The target is non-symbiotic hemoglobin 2 from the rotifer Brachionus plicatilis, and the binder is a 76-residue minibinder.

Target sequence: MGSCSSTDLIDKHDQNSLLSTSDIILLRNSWREIVHQGQEKFAVEFMVRLFTIYPNFKHLWWFLKDVNTEENLRNNSQVLVHGQKMFDAIDKSIYSLEDINSCCFALINLGRIHFKIGVREEHFKLTLNLKPIYEVLTMTLADGLGENFDNKTKNCWKKFLTFIECQMKIGFEKN

Starting design: MEKIYTIEVEHKGKTYTFELTEEQVEFFSEAIENDDLSDLSYIFYFLIDVEGQEDLKNDAKEPLEQVIEKVKEIVK

Computed backbone of the complex, before any changes:
């Protein structure tokens, strides 16, 4: 496996780091608490925040074209459905980390699929660059975890999303 | 990849042509079976861009509905 060249989320010294056992424990503990408090609630708030801070993401979904306020986004059934899909994917990924080879294979394949549907490098800010996802997700996690979302936990989430982005880009480039 | 499916869409007096590989038909078909509007919209956004048919990006509902019906006919 070649090294990942993405620098949007990773300090250069960290790009060769894999998630440690303690990183995985922190990820799973923080994630489990969010799920316990109400996965649907946080999924909706994540999507509302994403579309508010990064409105260009809405362009990917034609049925959201005229949904312009936070209240209307929050009450939209497709926003809930999509947010749940994103949070289910996060959940699955976190609980796949113990089988790292299988996890990498799945993420590399997902990157390949993006190329096959027509994603190209000019689309990366809406697709395979996960910096917007990281920023909005960590705001959402902080809302639920409060003081328990310390810098160590936040760094674990950065490593996790950096790993995902890196594997997907490998698959995209192999196409 | 040898087989290409051609889909024609009529929208506001203009004909739009989309060429889909077998794999793209499969992606659409899976999203149709799952009633997954977000995946359908996502895939179609990039299909529009690949085909250089940018005037559809802001008015994609009815063209996508036509593509969905044609894909159903292909996989029937």
């Amino acid at each position: 496996m070649g090294s990942c060249s993405s620098t949007d989320l990773i300090d250069k010294h960290d790009q060769n780091s894999l998630l440690s056992t303690s990183d995985i424990i922190l990820l799973r503990n923080s994630w489990r608490e969010i799920v316990h408090q109400g996965q649907e609630k946080f999924a909706v708030e994540f999507m509302v925040r994403l579309f508010t801070i990064y409105p260009n993401f809405k362009h990917l979904w034609w049925f959201l074209k005229d949904v312009n306020t936070e209240e209307n986004l929050r009450n939209n059934s497709q926003v809930l459905v999509h947010g749940q899909k994103m949070f289910d994917a996060i959940d699955k990924s976190i609980y796949s980390l113990e089988d790292i080879n299988s996890c990498c294979f799945a993420l590399i394949n997902l990157g390949r699929i993006h190329f096959k549907i027509g994603v190209r490098e000019e689309h990366f800010k809406l697709t395979l660059n996960l910096k917007p996802i990281y920023e909005v997700l960590t705001m959402t996690l902080a809302d639920g975890l409060g003081e328990n979302f310390d810098n160590k936990t936040k760094n674990c989430w950065k490593k996790f999303l950096t790993f995902i982005e890196c594997q997907m880009k490998i698959g995209f480039e192999k196409n | 990849m040898e087989k290409i499916y051609t889909i024609e869409v009529e929208h506001k007096g203009k004909t739009y042509t989309f060429e889909l590989t077998e794999e793209q038909v499969e992606f659409f078909s899976e999203a149709i079976e799952n009633d997954d509007l977000s995946d359908l919209s996502y895939i179609f956004y990039f299909l529009i861009d690949v085909e250089g048919q940018e005037d559809l990006k802001n008015d994609a509902k009815e063209p996508l509905e036509q593509v969905i019906e044609k894909v159903k006919e292909i996989v029937k």

The site is largely helical. On one side, target residues H59 to F63 offer mostly aromatic and aliphatic surface, with K65, Q78, H82 and K85 adding polar groups. On the other, target I113 to I117 lead into a loop at G118 and V119, followed by H123 and T127. The binder's second helix spans both sides, flanked by its first and third helices. All structures and outcomes described here are computed rather than measured.

## Variant 1

If the binder changes S to L at position 41, Y to M at 45 and D to N at 49, the complex is predicted to form far less readily. In the starting design, these second-helix residues respectively hydrogen-bond to the backbone of target L60 and W62, rest against H59 and L60, and hydrogen-bond to H123. The variant cannot be placed reliably, so no single change can be blamed. The starting design remains the running best.

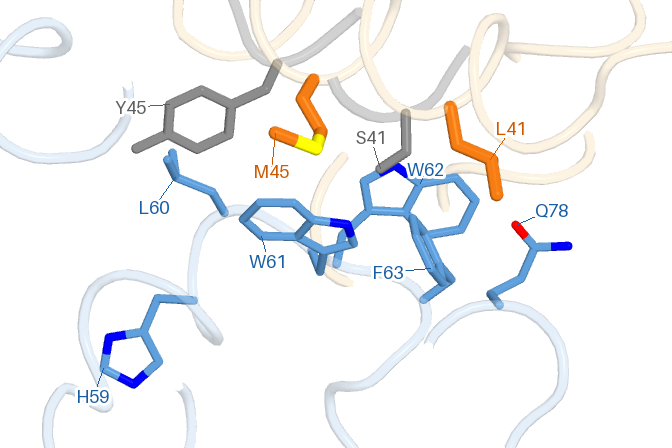
S to L at position 41 and Y to M at 45, with old side chains gray, new ones orange, and target H59 to F63 and Q78 blue. In every panel, a dashed line is a polar contact in that particular model; the text goes by what most predictions agree on, which may be fewer bonds.

## Variant 2

For L to Y at position 64, the prediction is that binding goes up. In the binder's third helix, leucine only grazes target W62, whereas tyrosine packs against it, probably because a broad ring covers the indole better. Binder S38 gains a hydrogen bond to target W61 and binder S41 meets target F63, although binder E23 loses its salt bridge to target R112. This variant becomes the running best.

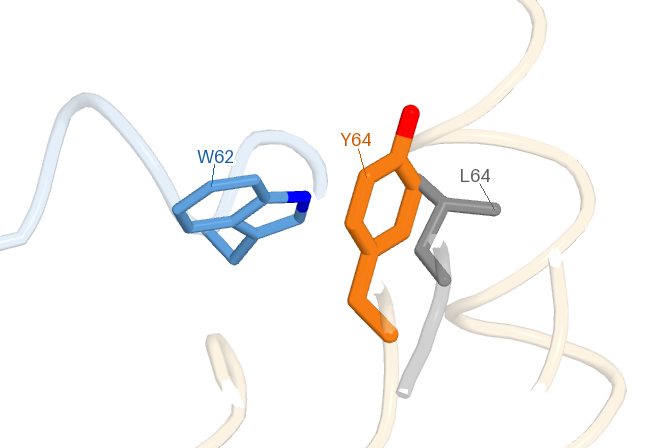
L to Y at position 64, beside target W62.

## Variant 3

The variant with E to L at position 23 and F to V at 46 is dropped, with far worse predicted binding. Binder L23 still touches target K116 but cannot form a salt bridge. Binder V46 keeps target G118 and V119 while losing L60, H123 and T127, which suggests that valine is too short to span this surface. Either change could contribute.

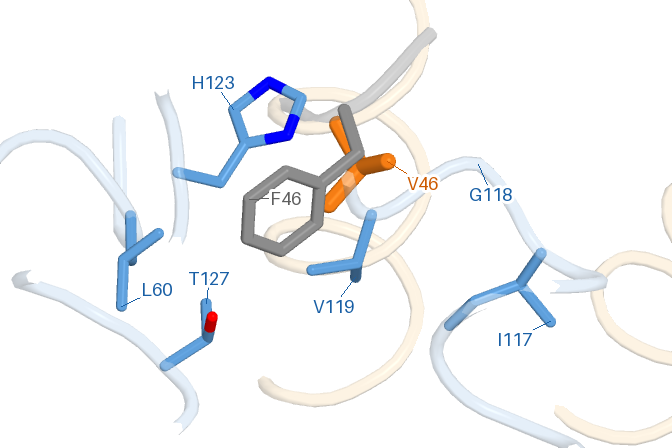
F to V at position 46, with target L60, G118, V119, H123 and T127.

## Variant 4

Computed against the running best, V to N at position 50 is about flat for binding. The valine has no lasting target contact, while the asparagine amide hydrogen-bonds to the backbone of target G118. Binder N58 meanwhile loses its backbone hydrogen bond to target K65, perhaps offsetting the gain. The variant is set aside.

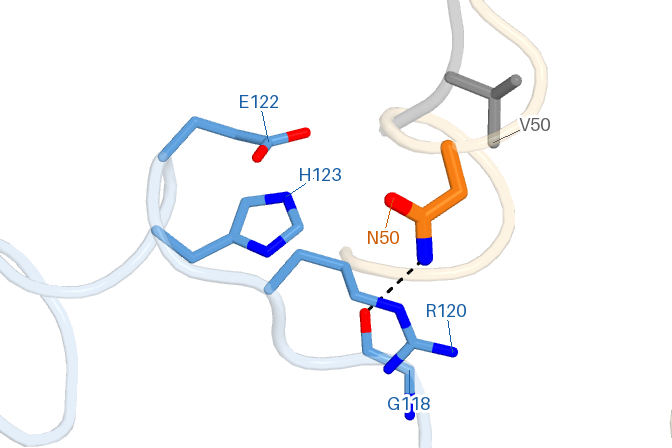
V to N at position 50, near target G118, R120, E122 and H123.

## Variant 5

With E to D at position 23 and Y to F at 64, the complex is expected to form more readily. The shorter binder D23 stays against target K116 without the salt bridge, and neighbouring binder Q24 now meets target I117. Binder F64 still covers target W62, so the hydroxyl appears dispensable. Neither change can be credited alone, and both enter the running best.

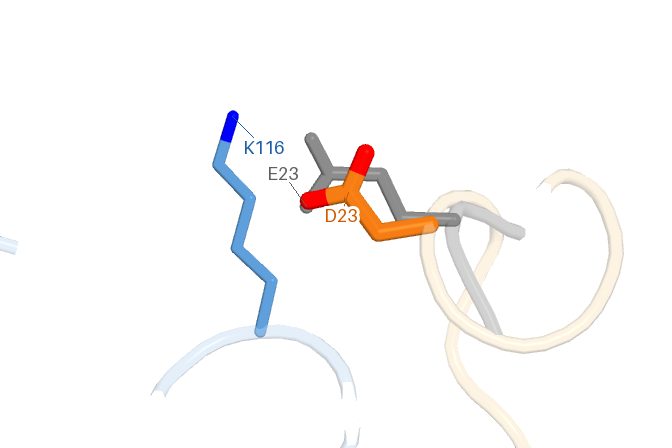
E to D at position 23, beside target K116.

## Variant 6

The call for F to L at position 27, Y to F at 45 and A to N at 60 is that predicted binding falls. Each keeps its target partners: I113, K116 and I117 for position 27, H59 and L60 for 45, and W62 for 60. The contacts do not explain the decline, and the variant is discarded.

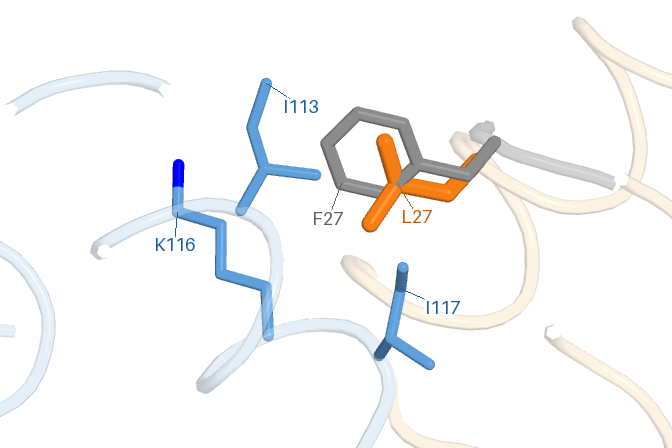
F to L at position 27, with target I113, K116 and I117.

## Variant 7

The variant with L to I at position 37 and A to D at 60 is rejected, as it is modelled to bind far worse. Binder I37 retains target F63 and Q78. Binder D60, however, gives up alanine's contact with target W62 and only brushes K65. A carboxylate plausibly sits poorly against the indole, though isoleucine's branching may also strain the second helix.

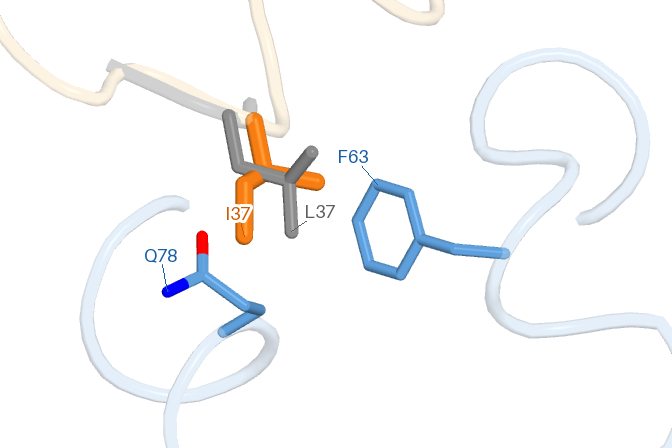
L to I at position 37, with target F63 and Q78.

## Variant 8

Relative to the running best, A to S at position 60 leaves computed binding about level. Serine lies against target W62 just as alanine does. This third-helix position seems to tolerate a small polar group without profiting from it, and alanine stays.

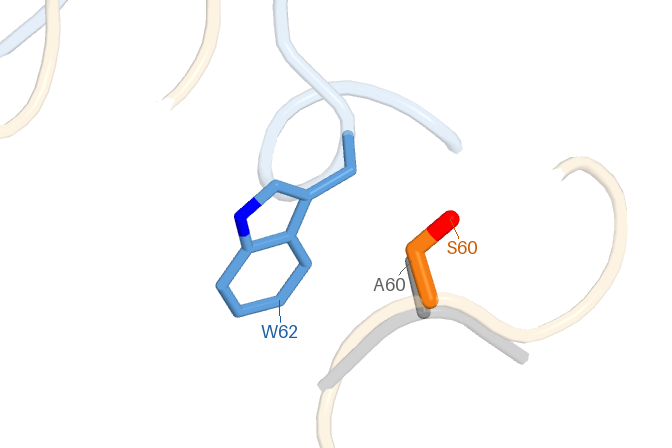
A to S at position 60, beside target W62.

## Variant 9

If the binder takes Y to W at position 42 and F to H at 46, the complex is predicted to form far less readily. Binder Y42 normally nestles against target L60, H114 and I117 and hydrogen-bonds to H114, while binder F46 lies a helical turn away. No dependable bound arrangement emerges. Extra bulk at 42 or polarity at 46 may disrupt the centre of the interface, and neither change is kept.

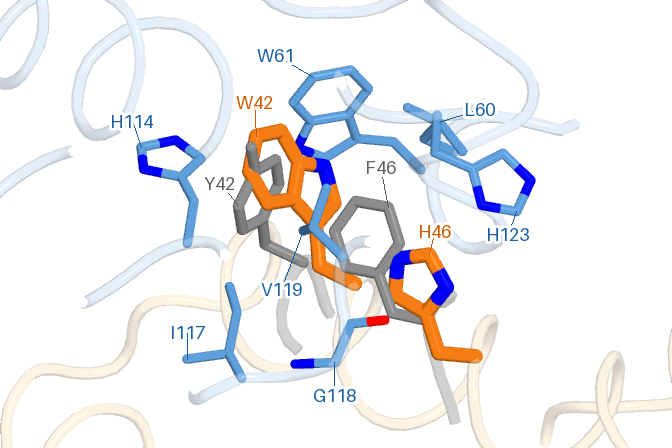
Y to W at position 42 and F to H at 46, with target L60, H114, I117, V119 and H123.

## Variant 10

For I to V at position 7, T to K at 17 and F to L at 27, predicted binding is about flat. The first two lie in binder strands and make no persistent target contact before or after. Binder L27 keeps target I113, K116 and I117, suggesting that this patch accepts an aliphatic side chain in place of a ring. The running best stands.

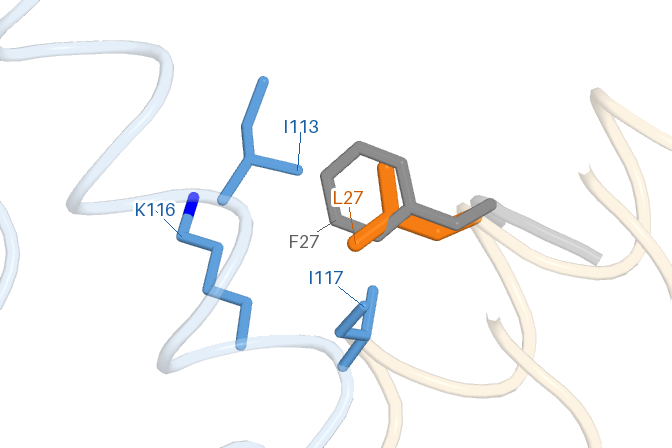
F to L at position 27, beside target I113, K116 and I117.

## Variant 11

The variant with K to E at position 57 is dropped for weaker predicted binding. The lysine, in a binder loop, has no settled target partner, whereas glutamate hydrogen-bonds to target H59. That added bond does not account for the loss. One possibility is that more negative charge is unwelcome on an already acidic binder at this spot.

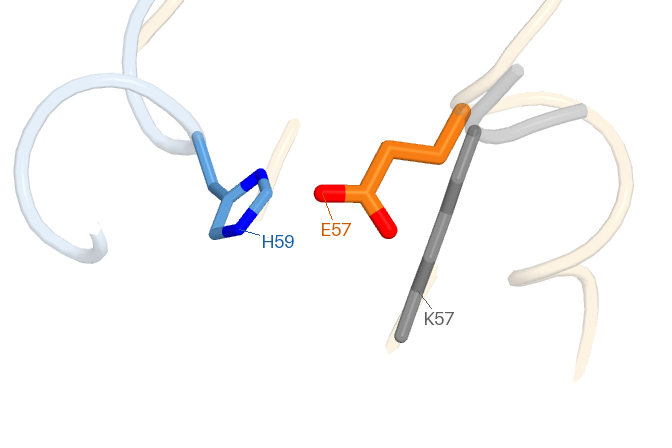
K to E at position 57, beside target H59.

## Variant 12

Computed against the running best, F to L at position 27, F to Q at 46 and K to L at 57 are strongly negative for binding. The complex is too uncertain to read new contacts from, and the variant is discarded. Since binder L27 is tolerated in variant 10, suspicion falls on losing the F46 ring from target L60 and V119, although position 57 cannot be excluded.

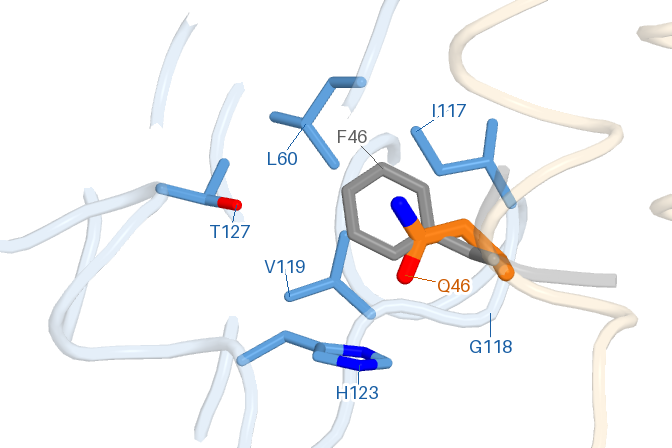
F to Q at position 46, with target L60, G118, V119, H123 and T127.

## Variant 13

After L to M at position 37 and F to I at 46, the complex is expected to form less readily. Binder M37 keeps target F63 and Q78. Binder I46 picks up target I117 but loses L60 and T127, so hydrophobicity alone may not replace the ring's reach. Binder S38 also loses its side-chain hydrogen bonds to target W61 and H82. Neither change is carried forward.

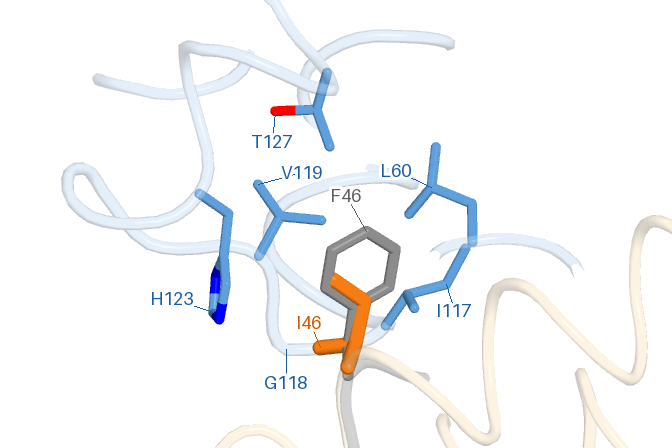
F to I at position 46, with target L60, I117, V119, H123 and T127.

## Variant 14

The prediction for L to I at position 37, D to E at 39 and S to D at 41 is that binding falls sharply. Binder I37 keeps its partners, but E39 loses the salt bridge to target K85. Binder D41 hydrogen-bonds to the target backbone at W62 and F63 instead of L60 and W62, and binder S38 again loses its bonds to target W61 and H82. This polar network appears sensitive to side-chain length, and the variant is rejected.

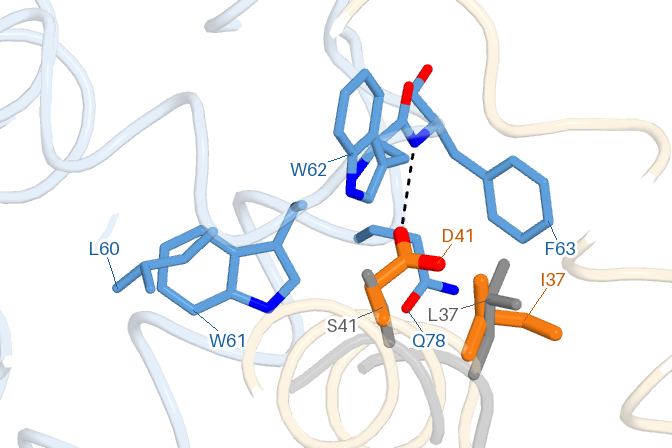
S to D at position 41 and L to I at 37, with target L60 to F63 and Q78.

## Variant 15

The variant with D to E at position 49 is set aside, being modelled to bind worse. Glutamate keeps the hydrogen bond to target H123 and adds packing there. Elsewhere, binder D23 gains a salt bridge to target K116, while binder I43 parts from target I117. The longer side chain may nudge the second helix, but these mixed contacts give no clear explanation.

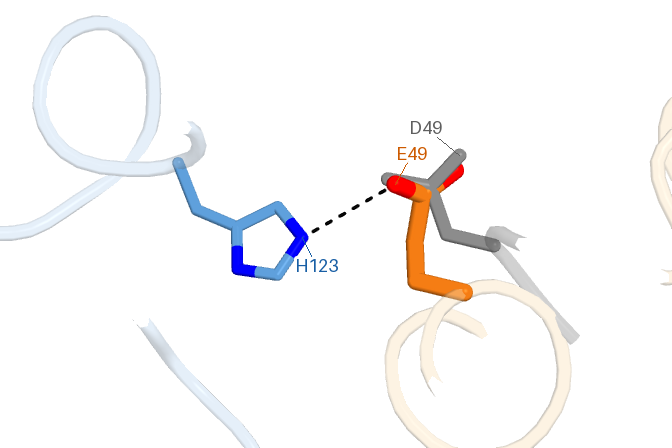
D to E at position 49, beside target H123.

## Variant 16

Compared with the running best, F to L at position 18, V to N at 50 and N to D at 58 are positive for computed binding. Binder position 18, in a strand, engages the target in neither form. Binder N50 hydrogen-bonds to the backbone of target G118, and binder D58 turns a glancing contact with target K65 into a salt bridge. Because N50 alone is neutral in variant 4, the charge pair is a plausible contributor, though it is not isolated. All three changes enter the running best.

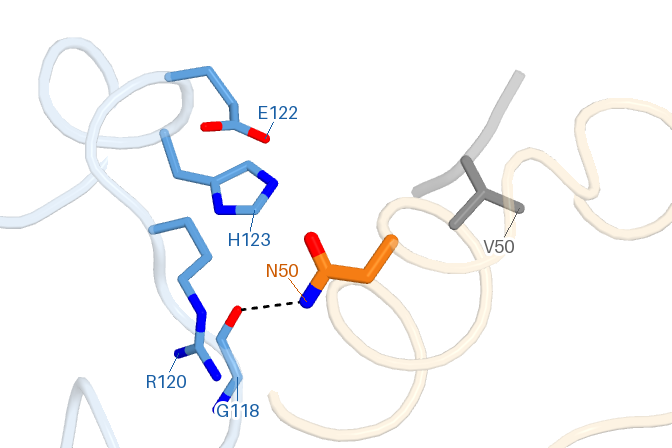
V to N at position 50, with target G118, R120, E122 and H123.

## Variant 17

If the binder undergoes F to L at position 46 and D to L at 58, the complex is predicted to form less readily. Binder L46 trades target L60 and T127 for I117, and binder L58 holds target K65 by a backbone hydrogen bond in place of the salt bridge. Hydrogen bonds from binder S38 to target W61 and binder Y42 to target H114 also disappear. Both changes may matter, and neither is kept.

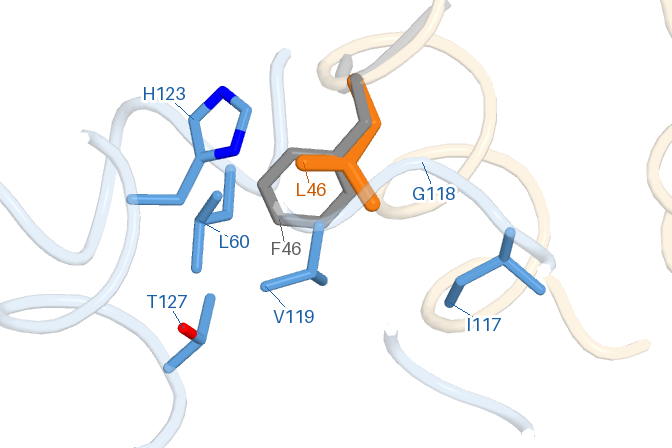
F to L at position 46, with target L60, I117, V119, H123 and T127.

## Variant 18

For F to E at position 46, the call is a large fall in predicted binding. Phenylalanine reaches target L60, G118, V119, H123 and T127, whereas the glutamate variant finds no convincing placement. This change stands alone, and the likely cost is replacing a buried ring with a charge on a largely nonpolar surface. Phenylalanine stays.

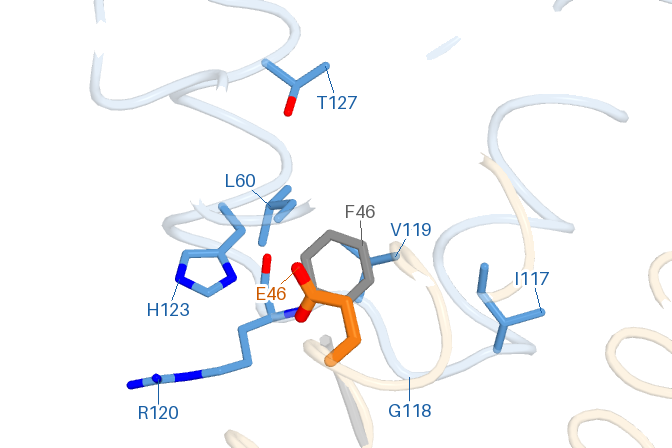
F to E at position 46, with target L60, I117 to R120, H123 and T127.

## The resulting design

The overall best is variant 16, which has a confidently modelled interface and is predicted to bind far better than the starting design. It carries F to L at position 18, E to D at 23, V to N at 50, N to D at 58 and L to F at 64.

Final design: MEKIYTIEVEHKGKTYTLELTEDQVEFFSEAIENDDLSDLSYIFYFLIDNEGQEDLKDDAKEPFEQVIEKVKEIVK

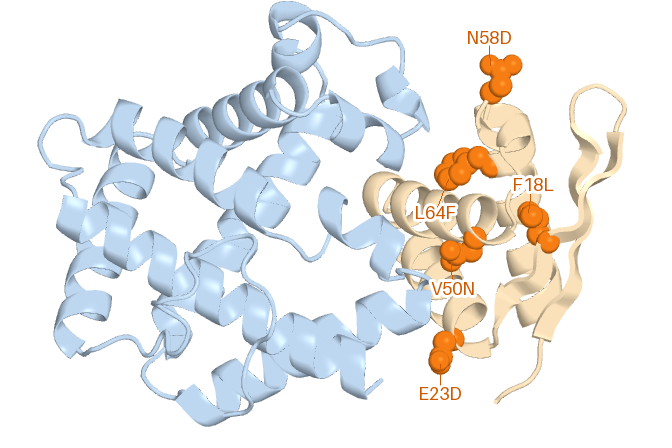
The whole final complex, with the target pale blue, the binder pale orange and side chains that differ from the start as orange spheres.

The predictions favor a binder whose second helix presents an aromatic core. Binder F46 spans target L60, the G118–V119 loop, H123 and T127, while binder Y42 hydrogen-bonds to target H114 and binder Y45 covers target H59 and L60. Alongside, binder L37 supplies hydrophobic contact with target F63, and short polar side chains fit best among those tried: binder S38 and S41 for hydrogen bonds around target W61, and binder D36 and D39 for target K85.

At the edges, the predictions favor an aromatic ring at binder position 64 and a small residue at 60, both against target W62, and a hydrophobic residue at 27 against target I113 and I117. An aspartate at 58 facing target K65 also appears helpful, though that evidence comes from combined changes.

They argue most directly against glutamate at binder positions 46, 49 and 57. Combined changes also caution against any other replacement tried at 46, and against larger side chains at 39, 41, 42 or 60. An added hydrogen bond at the rim does not by itself ensure better predicted binding.